# Designing a minibinder for the helical face of a STAS domain

This site on a STAS domain-containing protein from Thioalkalivibrio mixes aliphatic side chains with hydroxyl, amide and charged groups. A binder has to cover the nonpolar surface while compensating the polar groups for the water it displaces. Here the candidate is a helical minibinder of 94 residues.

Target sequence: MNTNEQPAIELPERLRIDAVETLTETARQPLDQGQPLRLDGDSVRDTDTAGLQLLAMLRREADRRGQPMTLDPVSPALESGLQRLGLEGHVQDSANPQGS

Starting binder: SERLIRALVALARVYAKQYERITGEPGAGDNIPEEYLEAREKIREEAKGLDEDEIYALMNLASEAAFEVFEAERELSDEELREIFREKLRKVLN

This is the structural model for those sequences.
């Protein structure tokens, strides 16, 4: 295993359908190489269902491949969007309600 | 209504194409943005009178159905997907 980790993929400010194609292509790089999928959600300020579902699909595929995926940090807008769709358990590593 | 169900099926197909882009050959799932926007517009037209949370719940039903498509061992027909949505909508409306 290469000891140099892939840099985090910075999620765009507008995590919406317009971003899905580019984000998919970017995320495929670590997936196809068997590397951890690291997502930085700190900049997200606006979402739609296509963007949020992409995150759930990436998590599902990373799990199928046995590859780690992290989404950290999570902005308030991203957290709200994931919660609104019931996706927080599909995307976030921690589901612990005891939280921080 | 059947028009809402057809729009939900269309959205589920878009999400299935989106997943194919992640898992399959490069270039799988053409026209995803156009098809997504089209399906979303039709859902919003058929769901007049619902608030944003209710519309999101409907779109989440399409996501659930897309995962059933992903897990199926065979290709599901449009009518099979419509039956899935009829049942999901019945549960939500009750």
């Amino acid at each position: 295993m290469n000891t140099n980790e892939q840099p985090a993929i910075e999620l765009p400010e507008r995590l919406r359908i317009d971003a899905v194609e580019t984000l998919t292509e970017t995320a495929r790089q670590p997936l196809d190489q068997g590397q951890p999928l690291r997502l930085d959600g700190d900049s997200v300020r606006d979402t739609d269902t296509a963007g949020l579902q992409l995150l759930a699909m990436l998590r599902r595929e990373a799990d199928r491949r046995g590859q780690p995926m992290t989404l950290d940090p999570v902005s308030p807008a991203l957290e709200s969007g994931l919660q609104r769709l019931g996706l927080e358990g599909h995307v976030q590593d921690s589901a612990n309600p005891q939280g921080s | 209504s059947e028009r809402l169900i057809r729009a939900l099926v269309a959205l589920a197909r878009v999400y299935a194409k989106q997943y194919e882009r992640i898992t399959g050959e490069p270039g799988a799932g053409d026209n995803i943005p156009e098809e997504y926007l089209e399906a979303r517009e039709k859902i919003r037209e058929e769901a007049k009178g619902l608030d944003e949370d209710e519309i999101y719940a409907l779109m989440n039903l399409a996501s659930e159905a897309a995962f059933e498509v992903f897990e199926a061992e065979r290709e599901l027909s449009d009518e099979e997907l419509r039956e899935i949505f009829r049942e999901k909508l019945r549960k939500v409306l009750n």

All structures and outcomes are computed rather than measured, with changes in binding reflecting how a structure predictor rates each variant's interface. Substitutions are always in the binder, and each variant is built from and compared with the current lead, the best design so far.

## Variant 1

Glu20→Gln/Thr23→Arg/Pro33→Lys is predicted to be tolerated, without gain, so the starting design stays. Lys33 keeps proline's contact with target Ile17 and adds a salt bridge to target Asp18. Arg23 still touches target Glu61 but brings its positive charge near target Arg64, and a backbone hydrogen bond to target Arg28 disappears. These effects may cancel. Position 20 makes no steady contact.

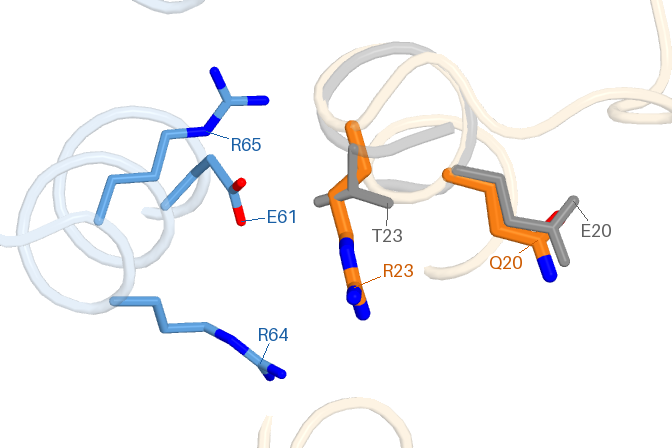
Thr23→Arg and Glu20→Gln with target Glu61, Arg64 and Arg65; old side chains are gray, new ones orange and target residues blue. The close-ups each come from a single predicted structure, whose polar contacts are dashed; the discussion ignores those that don't recur across predictions.

## Variant 2

With Gln18→Tyr/Tyr19→Lys/Pro33→Phe, predicted affinity falls sharply, and the binder cannot be placed reliably. In the current lead, Gln18 lies against target Val20 and Met57, while Tyr19 covers target Met57 and Arg60 and hydrogen-bonds to target Glu61. Crowding at 18 or losing the ring at 19 could be responsible.

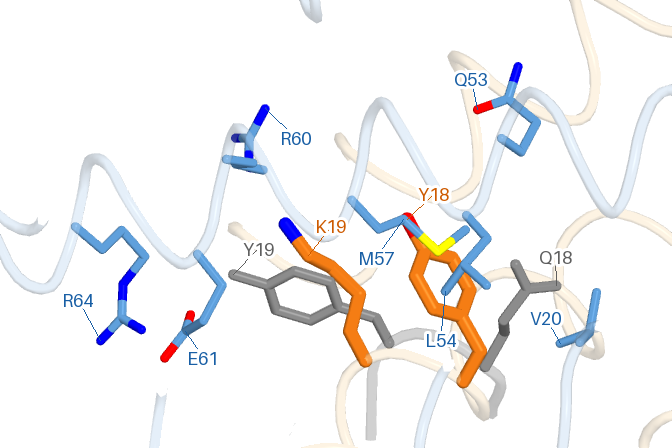
Gln18→Tyr and Tyr19→Lys laid onto the earlier pose, with target Val20, Met57 and Glu61.

## Variant 3

Glu25→Asp/Tyr36→Arg/Leu37→Gln comes out far behind in the prediction, with no dependable binding mode. Binder Glu25 and Leu37 only graze the target, whereas Tyr36 rests on target Ile17, Asp48 and Ala50 and hydrogen-bonds to target Thr49. Losing that ring is the likeliest cause.

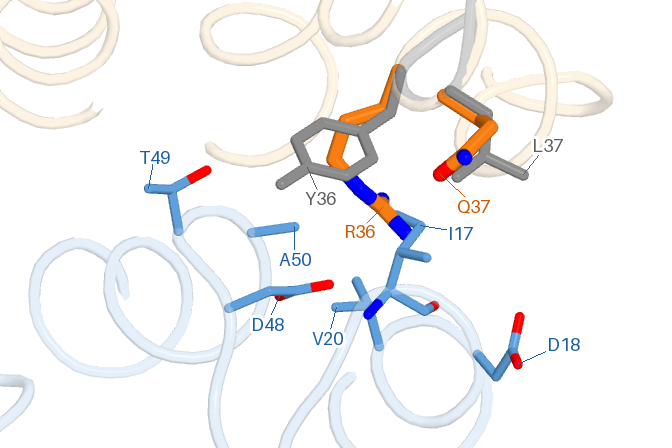
Tyr36→Arg and Leu37→Gln superimposed on the earlier pose, with target Ile17, Asp48 and Thr49.

## Variant 4

Gln18→Met/Arg21→Lys/Ser63→Ala is predicted to be advantageous and becomes the current lead. Met18 trades glutamine's hydrogen bond to the target Ala50 backbone for broader packing across target Val20, Ala50, Leu54 and Met57. A flexible, nonpolar side chain suits that patch.

The accompanying substitutions remove polar contacts: Lys21 gives up a salt bridge to target Glu21 and a backbone hydrogen bond to target Arg28, and Ala63 touches target Gln53 without serine's hydrogen bond. The new packing plausibly outweighs these losses, though no substitution is isolated.

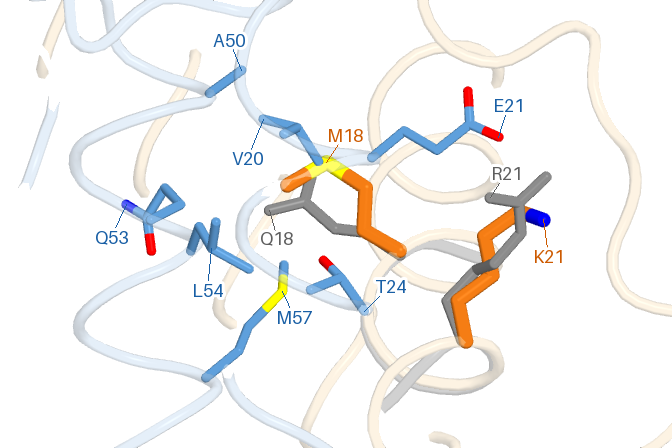
Gln18→Met and Arg21→Lys with target Val20, Glu21, Ala50, Leu54 and Met57.

## Variant 5

Met18→Gln/Lys21→Asn/Phe67→Leu is a poorer predicted binder. Gln18 recovers its hydrogen bond but leaves target Leu54, and Asn21 makes a backbone hydrogen bond to target Arg28. Leu67 keeps target Arg60 but loses phenylalanine's contact with target Met57. Again, nonpolar coverage seems worth more here than added hydrogen bonds.

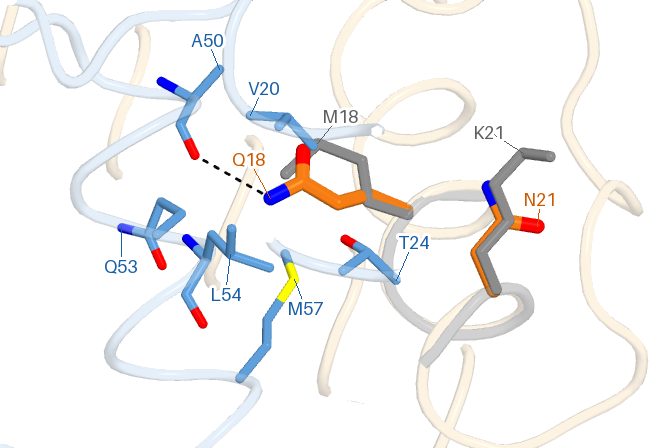
Met18→Gln and Lys21→Asn with target Val20, Ala50, Leu54 and Met57.

## Variant 6

Ile22→Val/Phe67→Ile/Glu83→Arg leaves predicted affinity about level and is not kept. Val22, one carbon shorter, loses target Leu54 but retains target Met57, Leu58 and Glu61. Ile67 holds target Arg60 while releasing target Met57, and position 83 has no stable contact. Modest hydrophobic trimming appears acceptable.

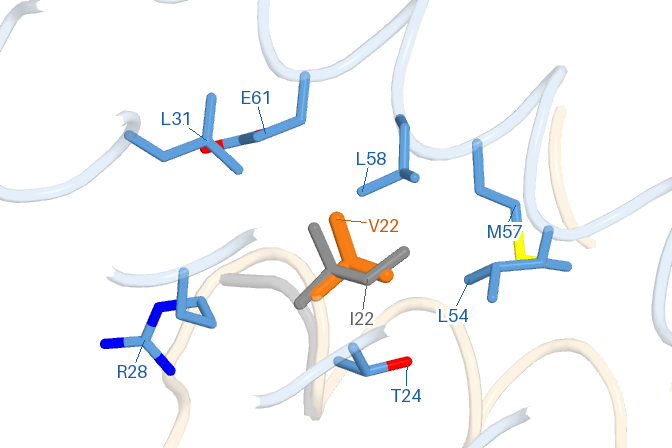
Ile22→Val with target Leu54, Met57, Leu58 and Glu61.

## Variant 7

Tyr19→Lys/Tyr36→Thr/Met59→Lys is predicted to be severely damaging, and no trustworthy complex emerges. It removes the tyrosines that hydrogen-bond to target Glu61 and Thr49, and puts a charge where binder Met59 lay against that threonine. Any of these could contribute.

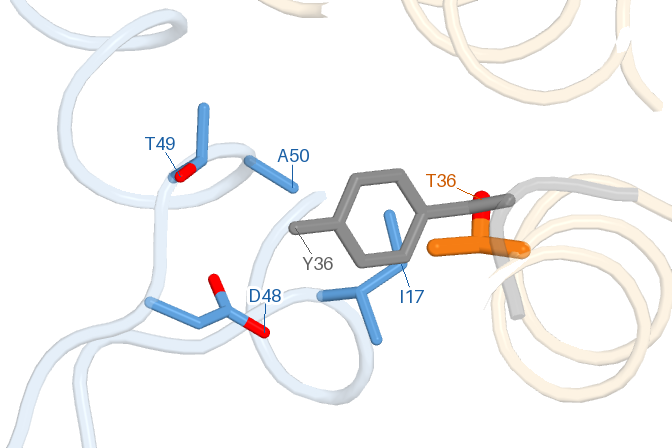
Tyr36→Thr with target Ile17, Asp48, Thr49 and Ala50.

## Variant 8

Predicted affinity rises with Met59→Asn/Phe85→Val, and both substitutions carry forward. Where methionine simply leaned on target Thr49, Asn59 also hydrogen-bonds to it and to target Gln53. An amide, being both donor and acceptor, fits this polar pair. Binder Asn60 gains a bond to the target Leu85 backbone, while Asp53 loses its salt bridge to target Arg84 and Phe67 slips off target Met57. Binder position 85 stays out of contact, but an indirect contribution remains possible.

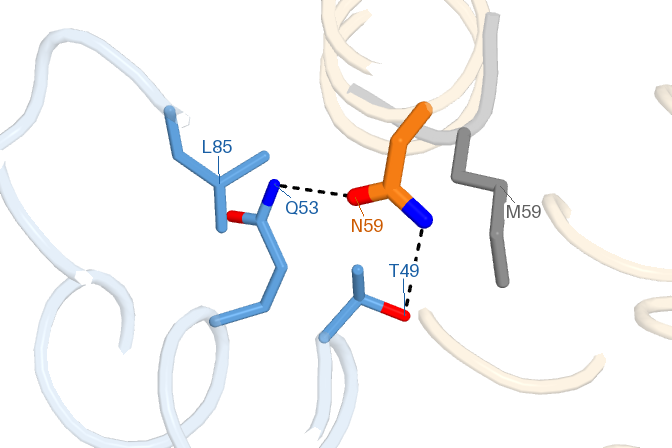
Met59→Asn with target Thr49, Gln53 and Leu85.

## Variant 9

Tyr15→Ser/Tyr19→Leu/Arg40→Ile gives a much poorer predicted binder whose placement is uncertain. In the current lead, Tyr15 hydrogen-bonds to target Thr49 and lies across target Gln53 and Met57, a span too long for serine. The other new side chains cannot reproduce Tyr19's hydrogen bond to target Glu61 or Arg40's salt bridge to target Asp48.

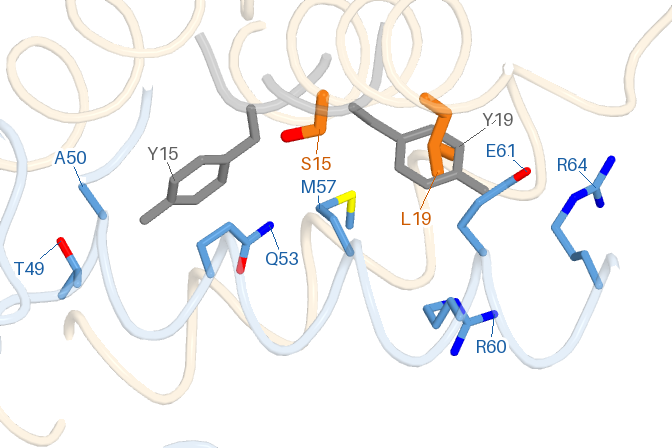
Tyr15→Ser and Tyr19→Leu with target Thr49, Gln53, Met57 and Glu61.

## Variant 10

Tyr36→Ile/Arg40→Gln/Phe67→Gln falls far behind in the prediction. Of tyrosine's partners, Ile36 keeps only target Ile17, and the glutamines lose hold of target Asp48 and Arg60. Binder Tyr15 and Tyr19 also lose their hydrogen bonds, suggesting a wider shift that a few new contacts elsewhere cannot offset.

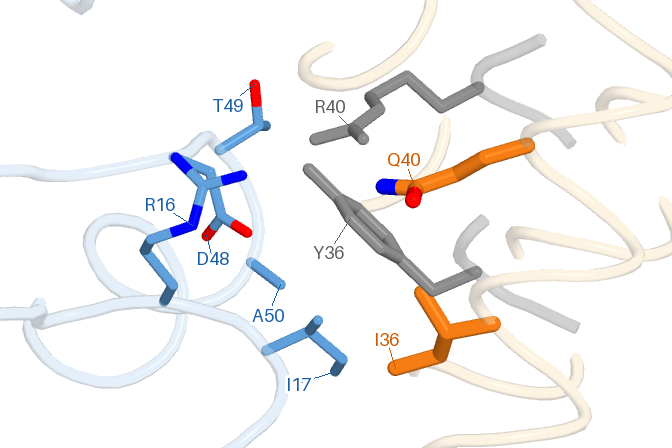
Tyr36→Ile and Arg40→Gln with target Arg16, Ile17, Asp48 and Thr49.

## Variant 11

For Tyr15→Asp/Tyr36→Ile/Tyr56→Asp, predicted affinity drops steeply and the docking is unresolved. All three tyrosines contact target Thr49 in the current lead, with Tyr56 also covering target Arg84 and Leu85. Replacing them probably dismantles the enclosure around the threonine, and carboxylates are costly to bury.

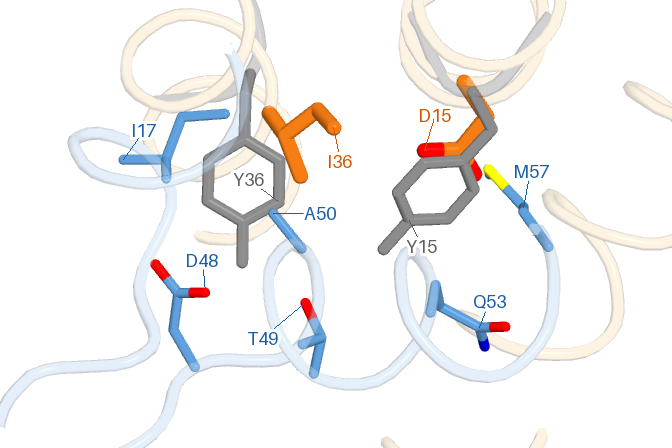
Tyr36→Ile and Tyr15→Asp laid onto the earlier pose, with target Ile17, Thr49 and Gln53.

## Variant 12

Tyr19→Lys/Ile22→Val/Tyr56→Asp is predicted to be damaging. Lys19 merely brushes target Met57, Asp56 scarcely reaches tyrosine's former partners, and binder Tyr15 and Tyr36 each lose a hydrogen bond to target Thr49. Val22 again loses target Leu54, but that was tolerated in variant 6, so suspicion falls on the missing rings.

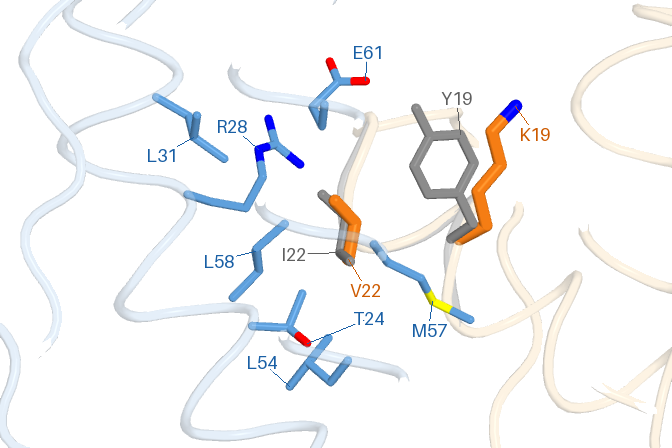
Ile22→Val and Tyr19→Lys with target Leu54, Met57, Leu58 and Glu61.

## Variant 13

Pro33→Lys/Asp53→Glu/Phe70→Val comes out ahead in the prediction and takes over as the current lead. Lys33 preserves the packing against target Ile17 and adds both packing and a salt bridge with target Asp18, a natural match for a hydrocarbon stem with a charged tip. Binder positions 53 and 70 have no persistent contact before or after. Lysine is the obvious explanation but is not isolated, and it brought no net gain in variant 1, where other changes may have masked it.

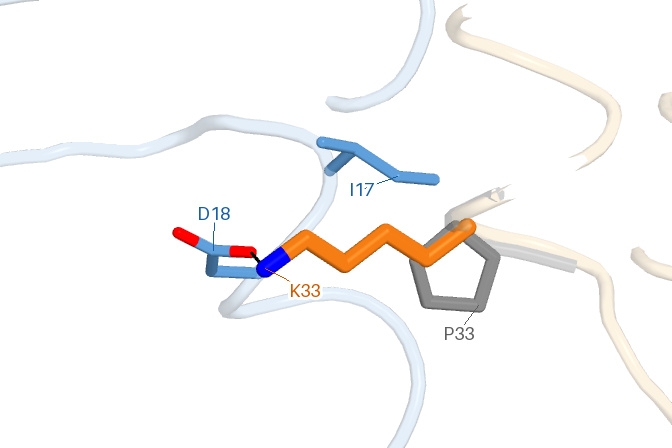
Pro33→Lys with target Ile17 and Asp18.

## Variant 14

Tyr15→His/Lys33→Asn/Glu71→Asp is a far poorer predicted binder. His15 still lies on target Gln53 and Met57 but lacks the hydrogen bond to target Thr49, and binder Tyr36 and Asn59 lose bonds to that residue too. Asn33 forfeits the salt bridge to target Asp18, whereas Asp71 preserves the one to target Arg60, which points toward the first two substitutions.

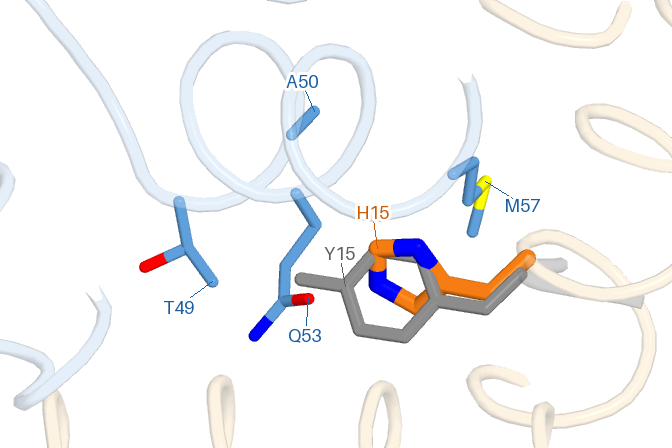
Tyr15→His with target Thr49, Gln53 and Met57.

## Variant 15

Predicted affinity falls heavily with Tyr36→Leu/Leu37→Ala/Ala63→Leu. Leu36 retains target Ile17 and Ala50 but makes none of tyrosine's hydrogen bonds, and position 37 stays marginal. Leu63 extends beyond target Gln53 to Met57, yet binder Met18 loses target Ala50 and Leu54, and Tyr15 loses its bond to target Thr49. The missing hydroxyl or the extra bulk at 63 may unseat the binder.

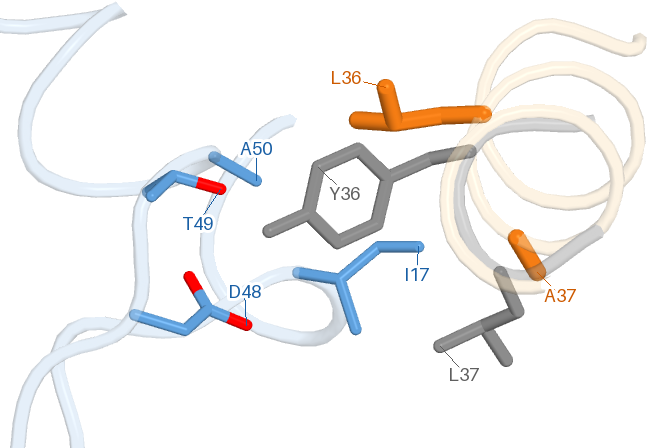
Tyr36→Leu and Leu37→Ala with target Ile17, Asp48, Thr49 and Ala50.

## Variant 16

Ile22→Arg/Ala63→Tyr/Phe67→Asn is predicted to be very damaging and yields no reliable arrangement. Judging from the current lead, Arg22 would bring charge to target Leu54 and Leu58, Tyr63 could crowd target Gln53, and Asn67 would remove the ring lying on target Met57 and Arg60.

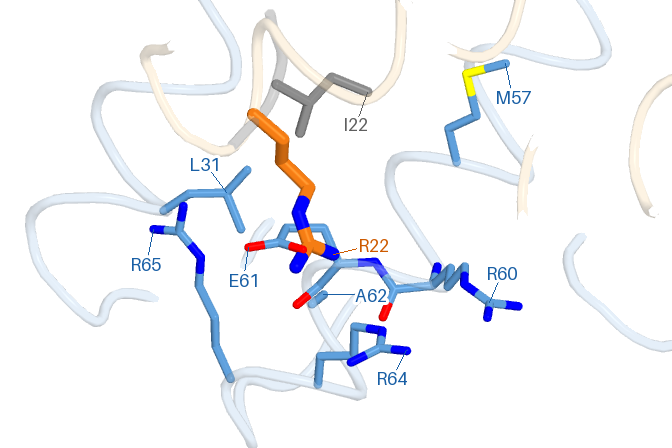
Ile22→Arg superimposed on the earlier pose, with target Met57, Glu61, Arg64 and Arg65.

## Variant 17

Ile22→Val/Phe67→Ile/Ala72→Lys is predicted to be tolerated, leaving the current lead in place. As in variant 6, the smaller side chains give up contacts with target Leu54 and Met57; position 72 stays off the interface. Binder Tyr19 disengages from target Glu61 while Thr23 gains a backbone hydrogen bond to target Arg65, so this edge seems adaptable.

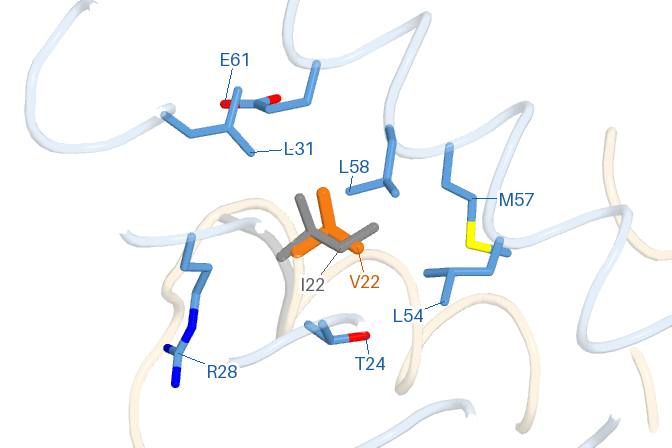
Ile22→Val with target Leu54, Met57, Leu58 and Glu61.

## Variant 18

Met18→Trp/Tyr19→Leu ends up far behind in the prediction. Trp18 gains target Ile17 but loses target Leu54, and Leu19 keeps target Met57 while losing target Arg60 and Glu61. Binder Tyr15 also loses its bond to target Thr49. The rigid indole may fit poorly, although its effect cannot be separated from removing Tyr19.

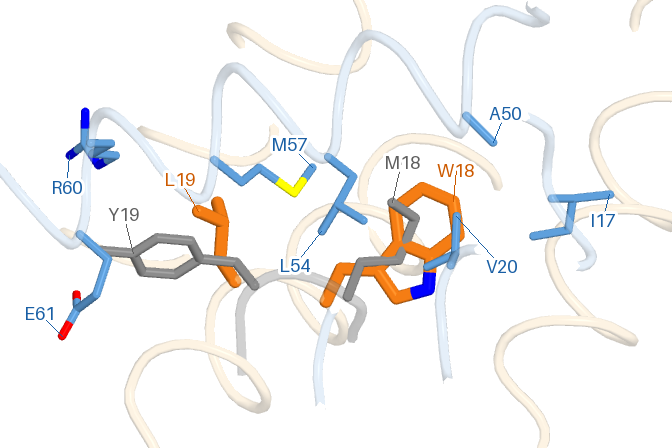
Met18→Trp and Tyr19→Leu with target Ile17, Val20, Leu54, Met57 and Glu61.

## What this target wants from a binder

The best design is variant 13, a far better predicted binder than the start, with a confidently modelled interface. It carries Gln18→Met/Arg21→Lys/Pro33→Lys/Asp53→Glu/Met59→Asn/Ser63→Ala/Phe70→Val/Phe85→Val.

Final binder: SERLIRALVALARVYAKMYEKITGEPGAGDNIKEEYLEAREKIREEAKGLDEEEIYALNNLAAEAAFEVVEAERELSDEELREIVREKLRKVLN

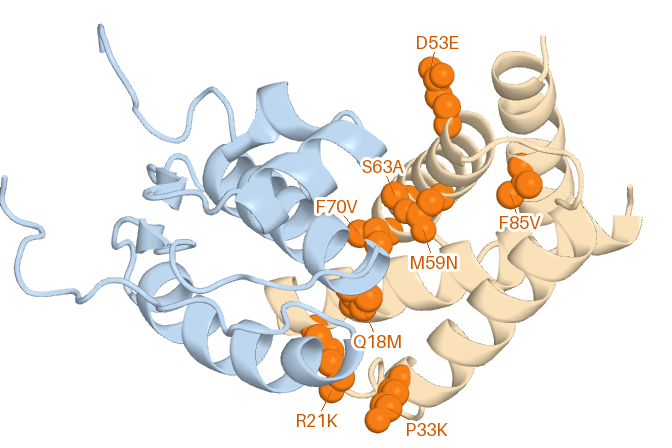
The final complex, with the target pale blue, the binder pale orange and side chains that differ from the start as orange spheres.

Because substitutions came in groups, preferences at single positions are inferences. Around target Thr49 and Gln53, the predictions favor neutral hydrogen-bonding groups: tyrosines at binder positions 15 and 36 and asparagines at 59 and 60, with Tyr56 packed alongside. Over target Val20, Leu54, Met57 and Leu58, they favor nonpolar cover from a flexible methionine at 18, a tyrosine ring at 19 and isoleucine or valine at 22. Phenylalanine or isoleucine serves at 67, and a small residue at 63. Charges fit where they have partners, as binder Lys33 does with target Asp18 and binder Glu71 with target Arg60.

The predictions argue against large rings at 18, bulk at 63, charge at 22 and polar side chains at 67. Above all, they favor keeping the binder's tyrosines at 15, 19, 36 and 56, since every variant that replaces one comes out behind.